The target was a cysteine-rich CPCC domain-containing protein from Bacillota, possibly one domain of it. Its site consisted mostly of strands and loops, mixing acidic side chains, hydrophobic patches and exposed backbone.

Target sequence: MENICPVCNYNKLFEPPYDSDGYGSDEICPCCGFQFGCDDYPDKMESQRRWREEWIKKGCIWFSKGRPAPYQWNAKEQLNKKND

Starting minibinder, 85 residues: GLEELMKMSYADMTPEERKIYLRARLLISLTNLRVKYGGKKDDERFQRMVELYRERYEGEGFDFDEIMKKAKKEAKKRLKALAAQ

Predicted complex (target, then binder):
């Protein structure tokens, strides 16, 4: 169970996005704005793919003002990063 | 009713139904969050998650603080029921 957003690859979520039974955490990713357990209905994988495409199309804008991007954050680096 | 809206495809809803649906989703989400963090969790994490909901639903025209109060009441009911097992 990784604290990594499957949409944008942000890796410091407060919780794993889904539990062992597949239920969403209700957390909203501060990077891409996806809410786990809400924005993934009815098809989890397709919803994530569609959200990612739209997020990239709009320029990979960091979503949250209250939980700002890490210093020198780079969307390309994040999307290409291999996570353990 | 609301229960029937929760089963509908979003695409099939009127604008008025979509607003009712979105308000209900926000209330449910905030209630779940309070149940998860409601008695013994670090207030800072809870507060940061709540502010993301405020940002995510900004512009929908809801009274966010009113919905937060309703979520608090509902979470208390759920926590009380869970304690009773």
């Amino acid at each position: 169970m990784e604290n990594i957003c499957p949409v944008c690859n942000y890796n410091k979520l407060f919780e794993p996005p889904y539990d062992s039974d597949g239920y969403g955490s209700d957390e909203i990713c501060p990077c891409c704005g996806f809410q786990f357990g809400c924005d993934d209905y009815p098809d989890k994988m397709e919803s994530q793919r569609r959200w990612r495409e739209e997020w990239i199309k709009k320029g990979c804008i960091w979503f949250s003002k209250g939980r700002p991007a890490p210093y020198q954050w780079n969307a390309k680096e994040q999307l290409n990063k291999k996570n353990d | 009713g609301l229960e029937e809206l929760m089963k509908m495809s979003y695409a099939d809803m009127t604008p008025e139904e979509r607003k009712i649906y979105l308000r209900a989703r926000l209330l449910i989400s905030l209630t779940n969050l309070r149940v998860k963090y409601g008695g013994k969790k670090d207030d800072e994490r809870f507060q940061r998650m709540v502010e993301l909901y405020r940002e995510r639903y900004e512009g929908e025209g809801f009274d966010f603080d009113e919905i937060m109060k309703k979520a608090k009441k509902e979470a208390k009911k759920r926590l009380k029921a869970l304690a009773a097992q």

Every structure and binding outcome here was computed, not measured. Each variant was made from and compared with the reference, the best design up to that point. Replacements always refer to the binder.

## Variant 1: K36->H

K36, on binder helix 2, formed a salt bridge with target E15 and a hydrogen bond to the target S25 backbone. The K36->H variant was predicted to bind far more weakly than the reference. It yielded no reliable pose. Histidine, shorter and mostly neutral, probably could not replace lysine's reach and charge.

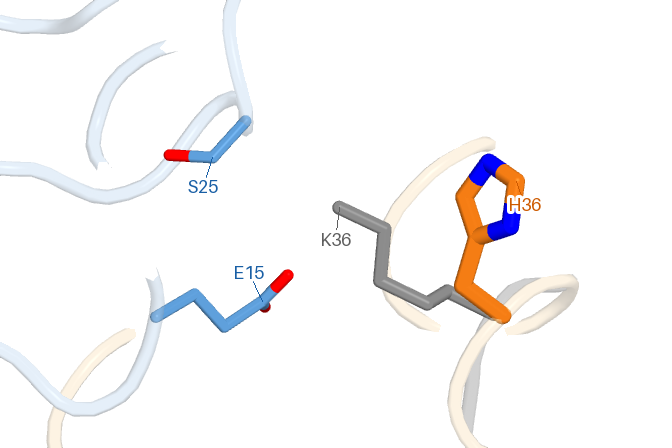
K36->H overlaid on the reference pose near target E15 and S25, with the old side chain gray, the new orange and target residues blue. Throughout, dashed lines are the polar contacts of just the one model drawn; a bond that most other predictions lack is treated as absent in the text.

## Variant 2: N32->S/K36->R/E55->H

Binder N32 grazed target D26, K36 paired with target E15, and E55 on helix 3 lay against target F63 and S64, hydrogen-bonding to S64 and the K65 and G66 backbone. In this mutant, predicted binding was greatly diminished. The complex could not be modelled with confidence, and no single replacement could be blamed.

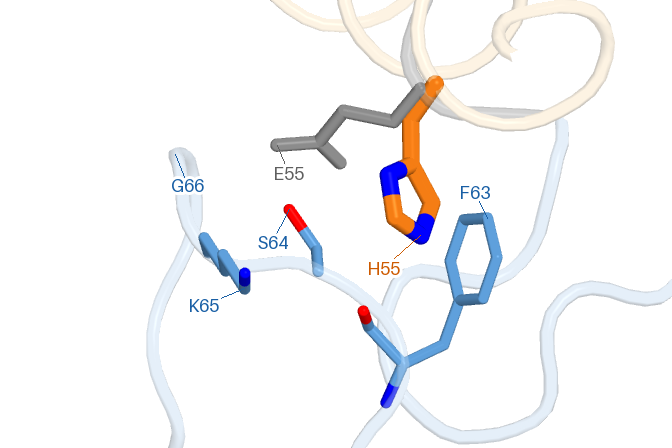
E55->H overlaid on the reference pose near target F63, S64, K65 and G66.

## Variant 3: E55->L

Binder E55 hydrogen-bonded to the target's S64–G66 loop. With E55->L made, the binder was expected to bind worse. Leucine rested against target F63, S64 and K65, and binder L52 reached S64, but the hydrogen bonds vanished. Packing apparently could not replace a carboxylate suited to hydroxyl and backbone NH groups.

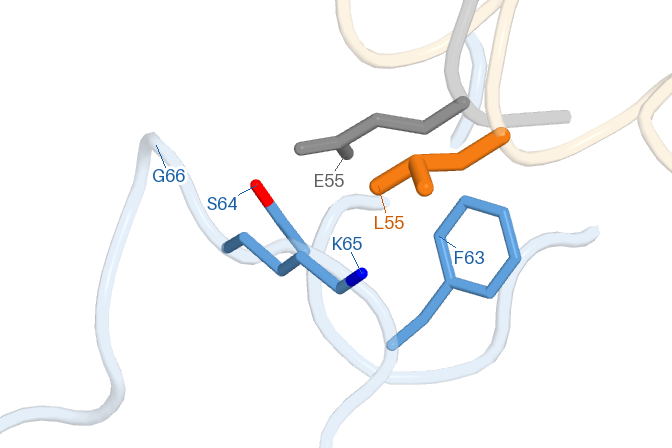
E55->L beside target F63, S64, K65 and G66.

## Variant 4: E55->P/R56->V

Binder E55 held that same loop, while R56 touched target I28 and F63, hydrogen-bonded to the G33 backbone and paired with D39. Against the reference, this variant was computed to bind far more weakly. No dependable pose emerged. Both sets of polar contacts were presumably lost, and proline may have distorted helix 3.

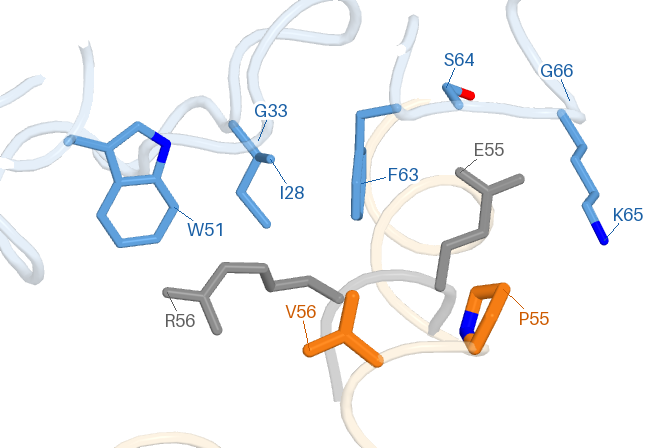
E55->P/R56->V overlaid on the reference pose near target I28, G33, W51 and F63–G66.

## Variant 5: E55->N/R56->W

Binder E55 and R56 tied helix 3 to the target's S64–G66 loop, G33 and D39. The variant was predicted to show much weaker binding than the reference. Its placement was uncertain. Losing both charges or adding tryptophan's bulk could have been responsible.

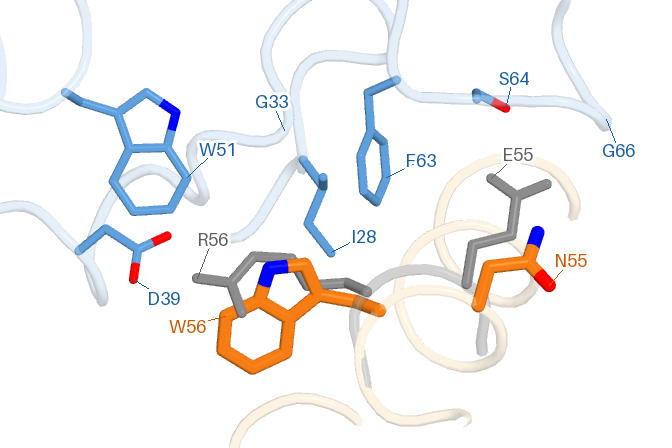
E55->N/R56->W overlaid on the reference pose near target I28, G33, D39, W51, F63, S64 and G66.

## Variant 6: L26->F

L26, on binder helix 2, had no lasting contact with the target. The mutant's predicted binding was enhanced, and it became the reference. F26 also stayed off the target, but binder S29 gained a hydrogen bond to target D26, binder L33 settled against D26, and binder L52 reached target R67. The larger ring may have adjusted how the helices sat.

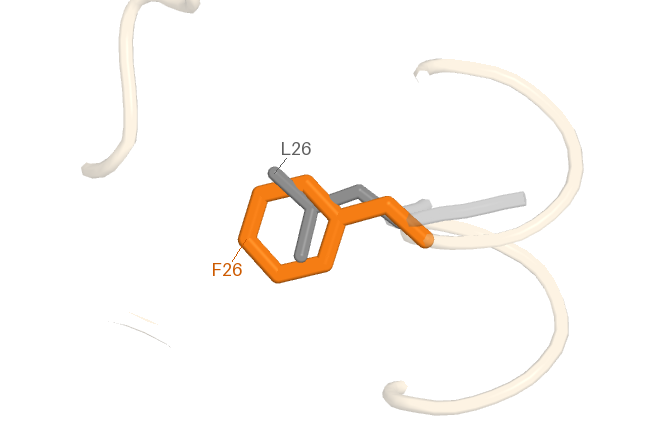
L26->F, with no target residue near enough to draw.

## Variant 7: S29->K/R48->L/L52->M

Binder S29 hydrogen-bonded to target D26 and Q35, R48 lay on target F14, and L52 touched target I28, P30, F63 and R67. With these replacements, the binder was expected to bind worse.

K29 formed a salt bridge with target D26 and bonded to the G37 backbone, L48 kept target F14, and M52 traded target F63 and R67 for S64. Binder N32 and L33 lost target D26, and binder Y37 lost its bond to target E15. These losses may have outweighed the new salt bridge, although no replacement was isolated.

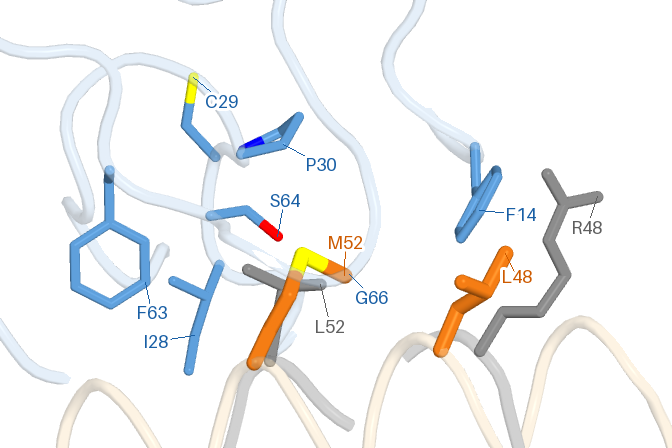
R48->L/L52->M beside target F14, I28, C29, P30, F63, S64 and G66.

## Variant 8: M49->W

M49, on binder helix 3, nestled against target F14 and E27. Set against the reference, the variant was computed to bind more weakly. Tryptophan added target E15, and binder M6, S9 and Y21 gained contacts. However, binder Y37 lost its bond to target E15, L33 left target D26, and L52 left target R67. The bulky ring probably crowded its neighbors.

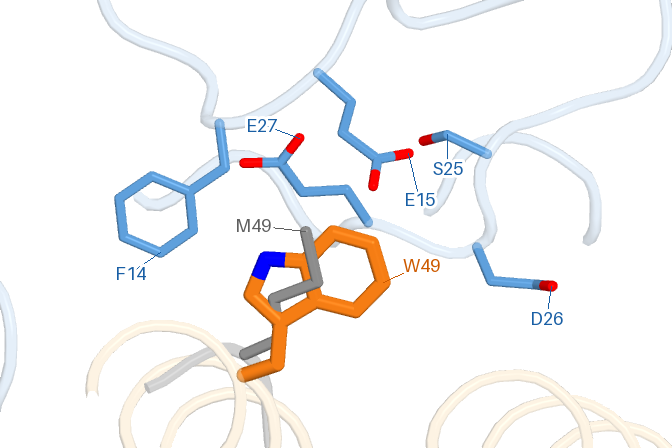
M49->W beside target F14, E15, S25, D26 and E27.

## Variant 9: L33->I

L33, on binder helix 2, leaned on target D26. The variant's predicted binding was on par with the reference, which was kept. Isoleucine made the same contact, suggesting that either branching pattern fitted.

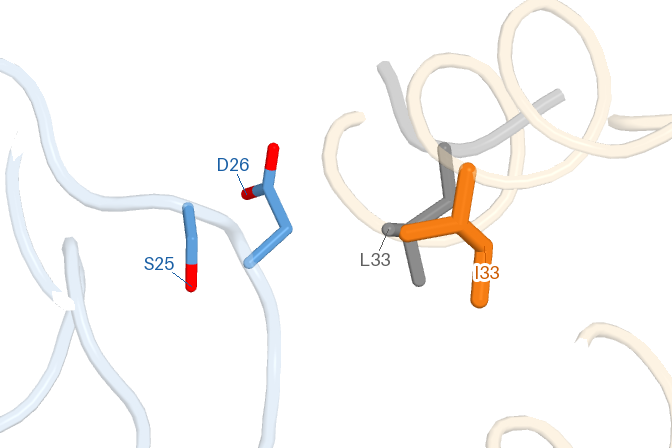
L33->I beside target S25 and D26.

## Variant 10: N32->V

In the reference, binder N32 hydrogen-bonded to target D26. In the mutant, modelled binding was sharply diminished. Valine only brushed D26, while binder L33, L52 and Y57 lost packing against target D26, R67 and Q35, respectively. Valine's side chain cannot donate a hydrogen bond, and that bond probably helped seat helix 2.

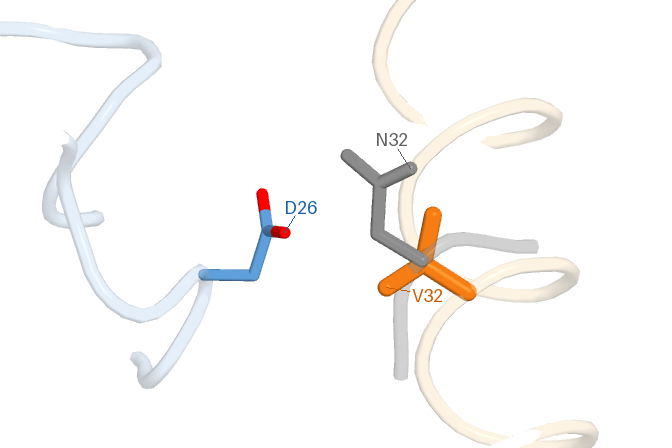
N32->V beside target D26.

## Variant 11: R25->Q

R25, on binder helix 2, bonded to the target G37 backbone and touched target C38. With R25->Q, the binder was expected to bind about equally well, and the reference stood. Glutamine kept only the C38 contact, so the hydrogen bond seemed dispensable.

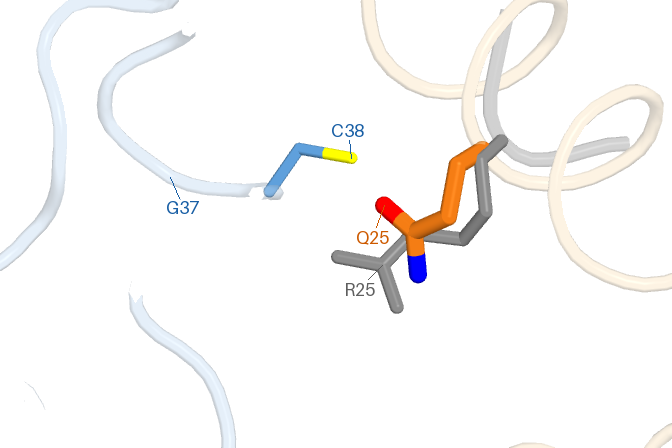
R25->Q beside target G37 and C38.

## Variant 12: M13->R/S29->A

M13, in a binder loop, had no persistent target contact, while S29 hydrogen-bonded to target D26 and Q35. Compared with the reference, the variant was predicted to bind more tightly, and both replacements were carried forward.

R13 skimmed target Y41, and A29 sat against target D26. Binder M6 gained target Y41, and binder Y21 touched target C38 and bonded to its backbone. Small, helix-favoring alanine may have allowed a snug fit, but its effect was not separated from that of R13.

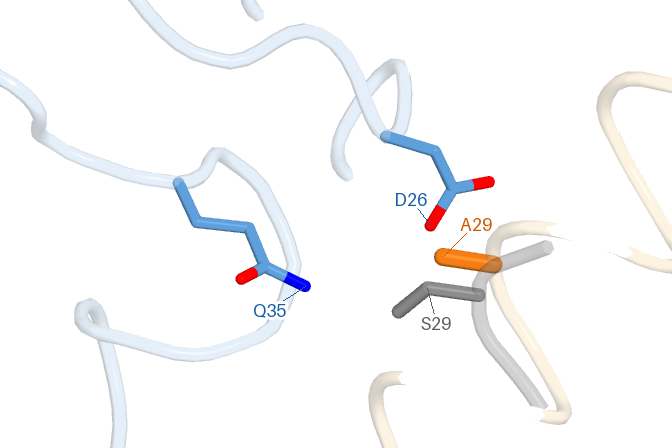
S29->A beside target D26 and Q35.

## Variant 13: Y10->Q/K19->D/R48->A

Binder loop residue Y10 grazed target R50, K19 on helix 2 had no stable target contact, and R48 lay on target F14, close to target R67. The variant was predicted to show stronger binding and became the reference.

Q10 and D19 did not engage the target, and A48 still touched F14. Relieving repulsion between two arginines was a plausible reason. It remained unproven, since three residues changed and variant 7 had also removed this charge, amid other replacements, without a net gain.

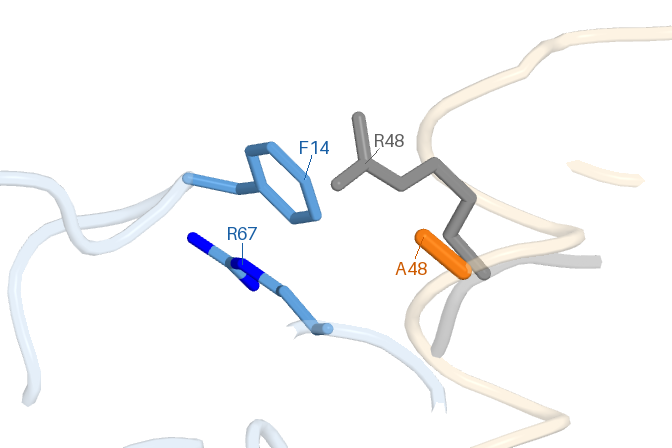
R48->A beside target F14 and R67.

## Variant 14: K41->P/E51->A

Neither K41, in a binder loop, nor E51, on helix 3, consistently touched the target. The mutant's predicted binding was roughly preserved, and the reference was unchanged. Both new residues also stayed out of the interface, which probably explained the tolerance.

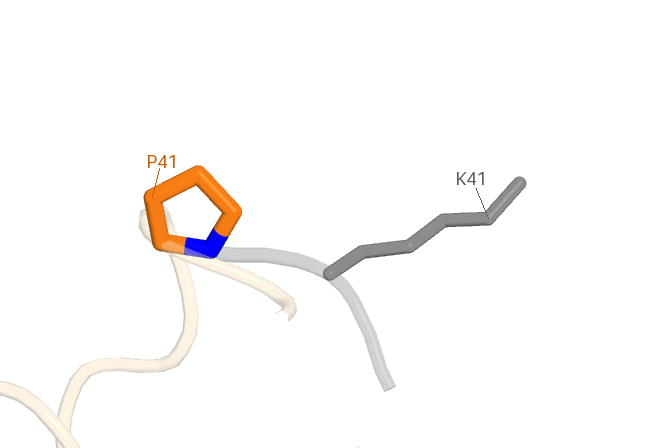
K41->P, with the reference binder overlaid on the new pose and no target residue in range.

## Variant 15: K41->P

Binder K41, which lacked a regular target partner, was next replaced alone. With this replacement, the binder was expected to bind about as well, and it was not adopted. P41 gained no contact, and the loop apparently accepted proline's rigidity without benefit.

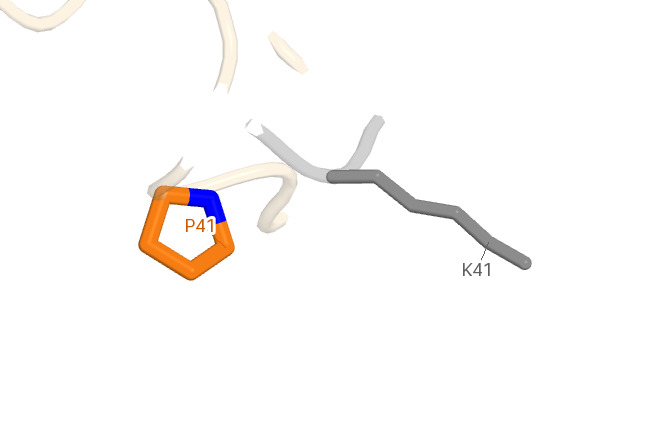
K41->P alone, with the reference binder overlaid on the new pose and no target residue nearby.

## Variant 16: Y53->K

Y53, on binder helix 3, lay across target D26, I28 and Q35, hydrogen-bonding to Q35 and the D26 backbone. Relative to the reference, the variant was computed to bind far more weakly. No trustworthy pose was found. Despite the nearby acid, flexible lysine probably could not substitute for a flat ring with a well-placed hydroxyl.

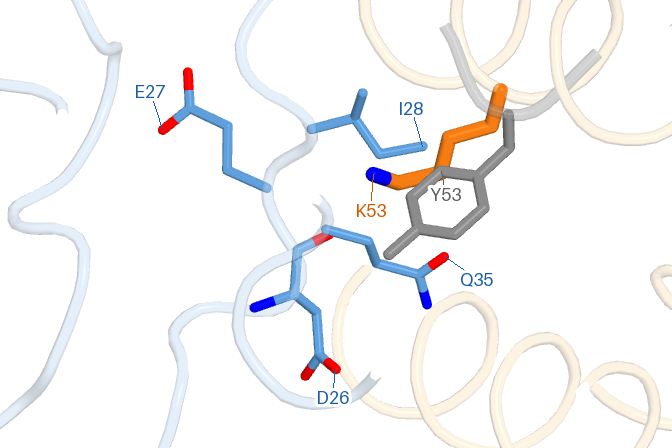
Y53->K overlaid on the reference pose near target D26, E27, I28 and Q35.

## Variant 17: M8->F/R45->Q/M49->Q

Binder loop residue M8 brushed target Y41 and P42. On helix 3, R45 touched target F14 and paired with E15, while M49 contacted target F14 and E27. The variant was predicted to show much weaker binding than the reference.

F8 made no lasting contact, and both glutamines kept only target F14, although binder R56 gained target W51. Losing a salt bridge and putting polar amides against an aromatic ring were likely causes, but the replacements were not separated.

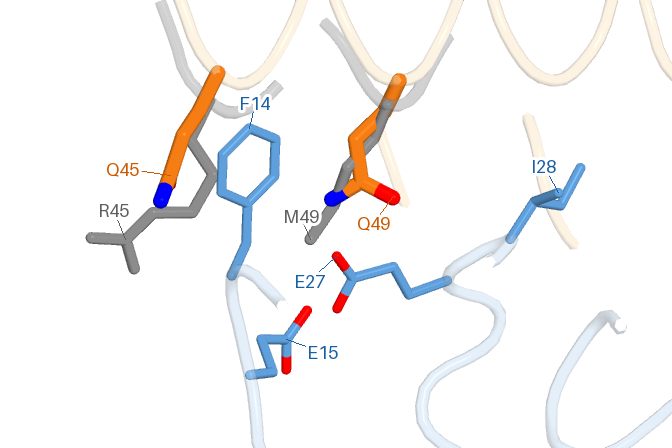
R45->Q/M49->Q beside target F14, E15, E27 and I28.

## The final design

The best design was variant 13, carrying Y10->Q/M13->R/K19->D/L26->F/S29->A/R48->A. It was predicted to bind far better than the start, with a confidently modelled interface.

Final sequence: GLEELMKMSQADRTPEERDIYLRARFLIALTNLRVKYGGKKDDERFQAMVELYRERYEGEGFDFDEIMKKAKKEAKKRLKALAAQ

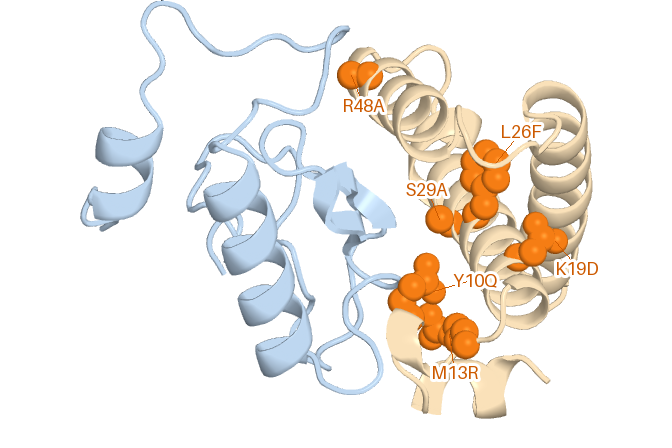
The final complex, with the target pale blue, the binder pale orange and side chains differing from the start as orange spheres.

On binder helix 3, the predictions favored tyrosine at 53 across target D26, I28 and Q35, glutamate at 55 for the target's S64–G66 loop, and methionine over tryptophan at 49 beside target F14. Combined replacements gave less direct support for arginines at 45 and 56, facing target E15 and D39, and leucine at 52 on target I28, P30 and F63.

On helix 2, they favored lysine at 36 for target E15, a hydrogen-bond donor at 32 for target D26, and phenylalanine at 26 outside the interface. Alanines at 29 and 48 belonged to improved combinations, while positions 25, 33, 41 and 51 tolerated the replacements tried. The predictions argued against trading the polar contacts at 32 and 55 for hydrophobic packing, crowding target E15 and, more tentatively, placing positive charge beside target R67.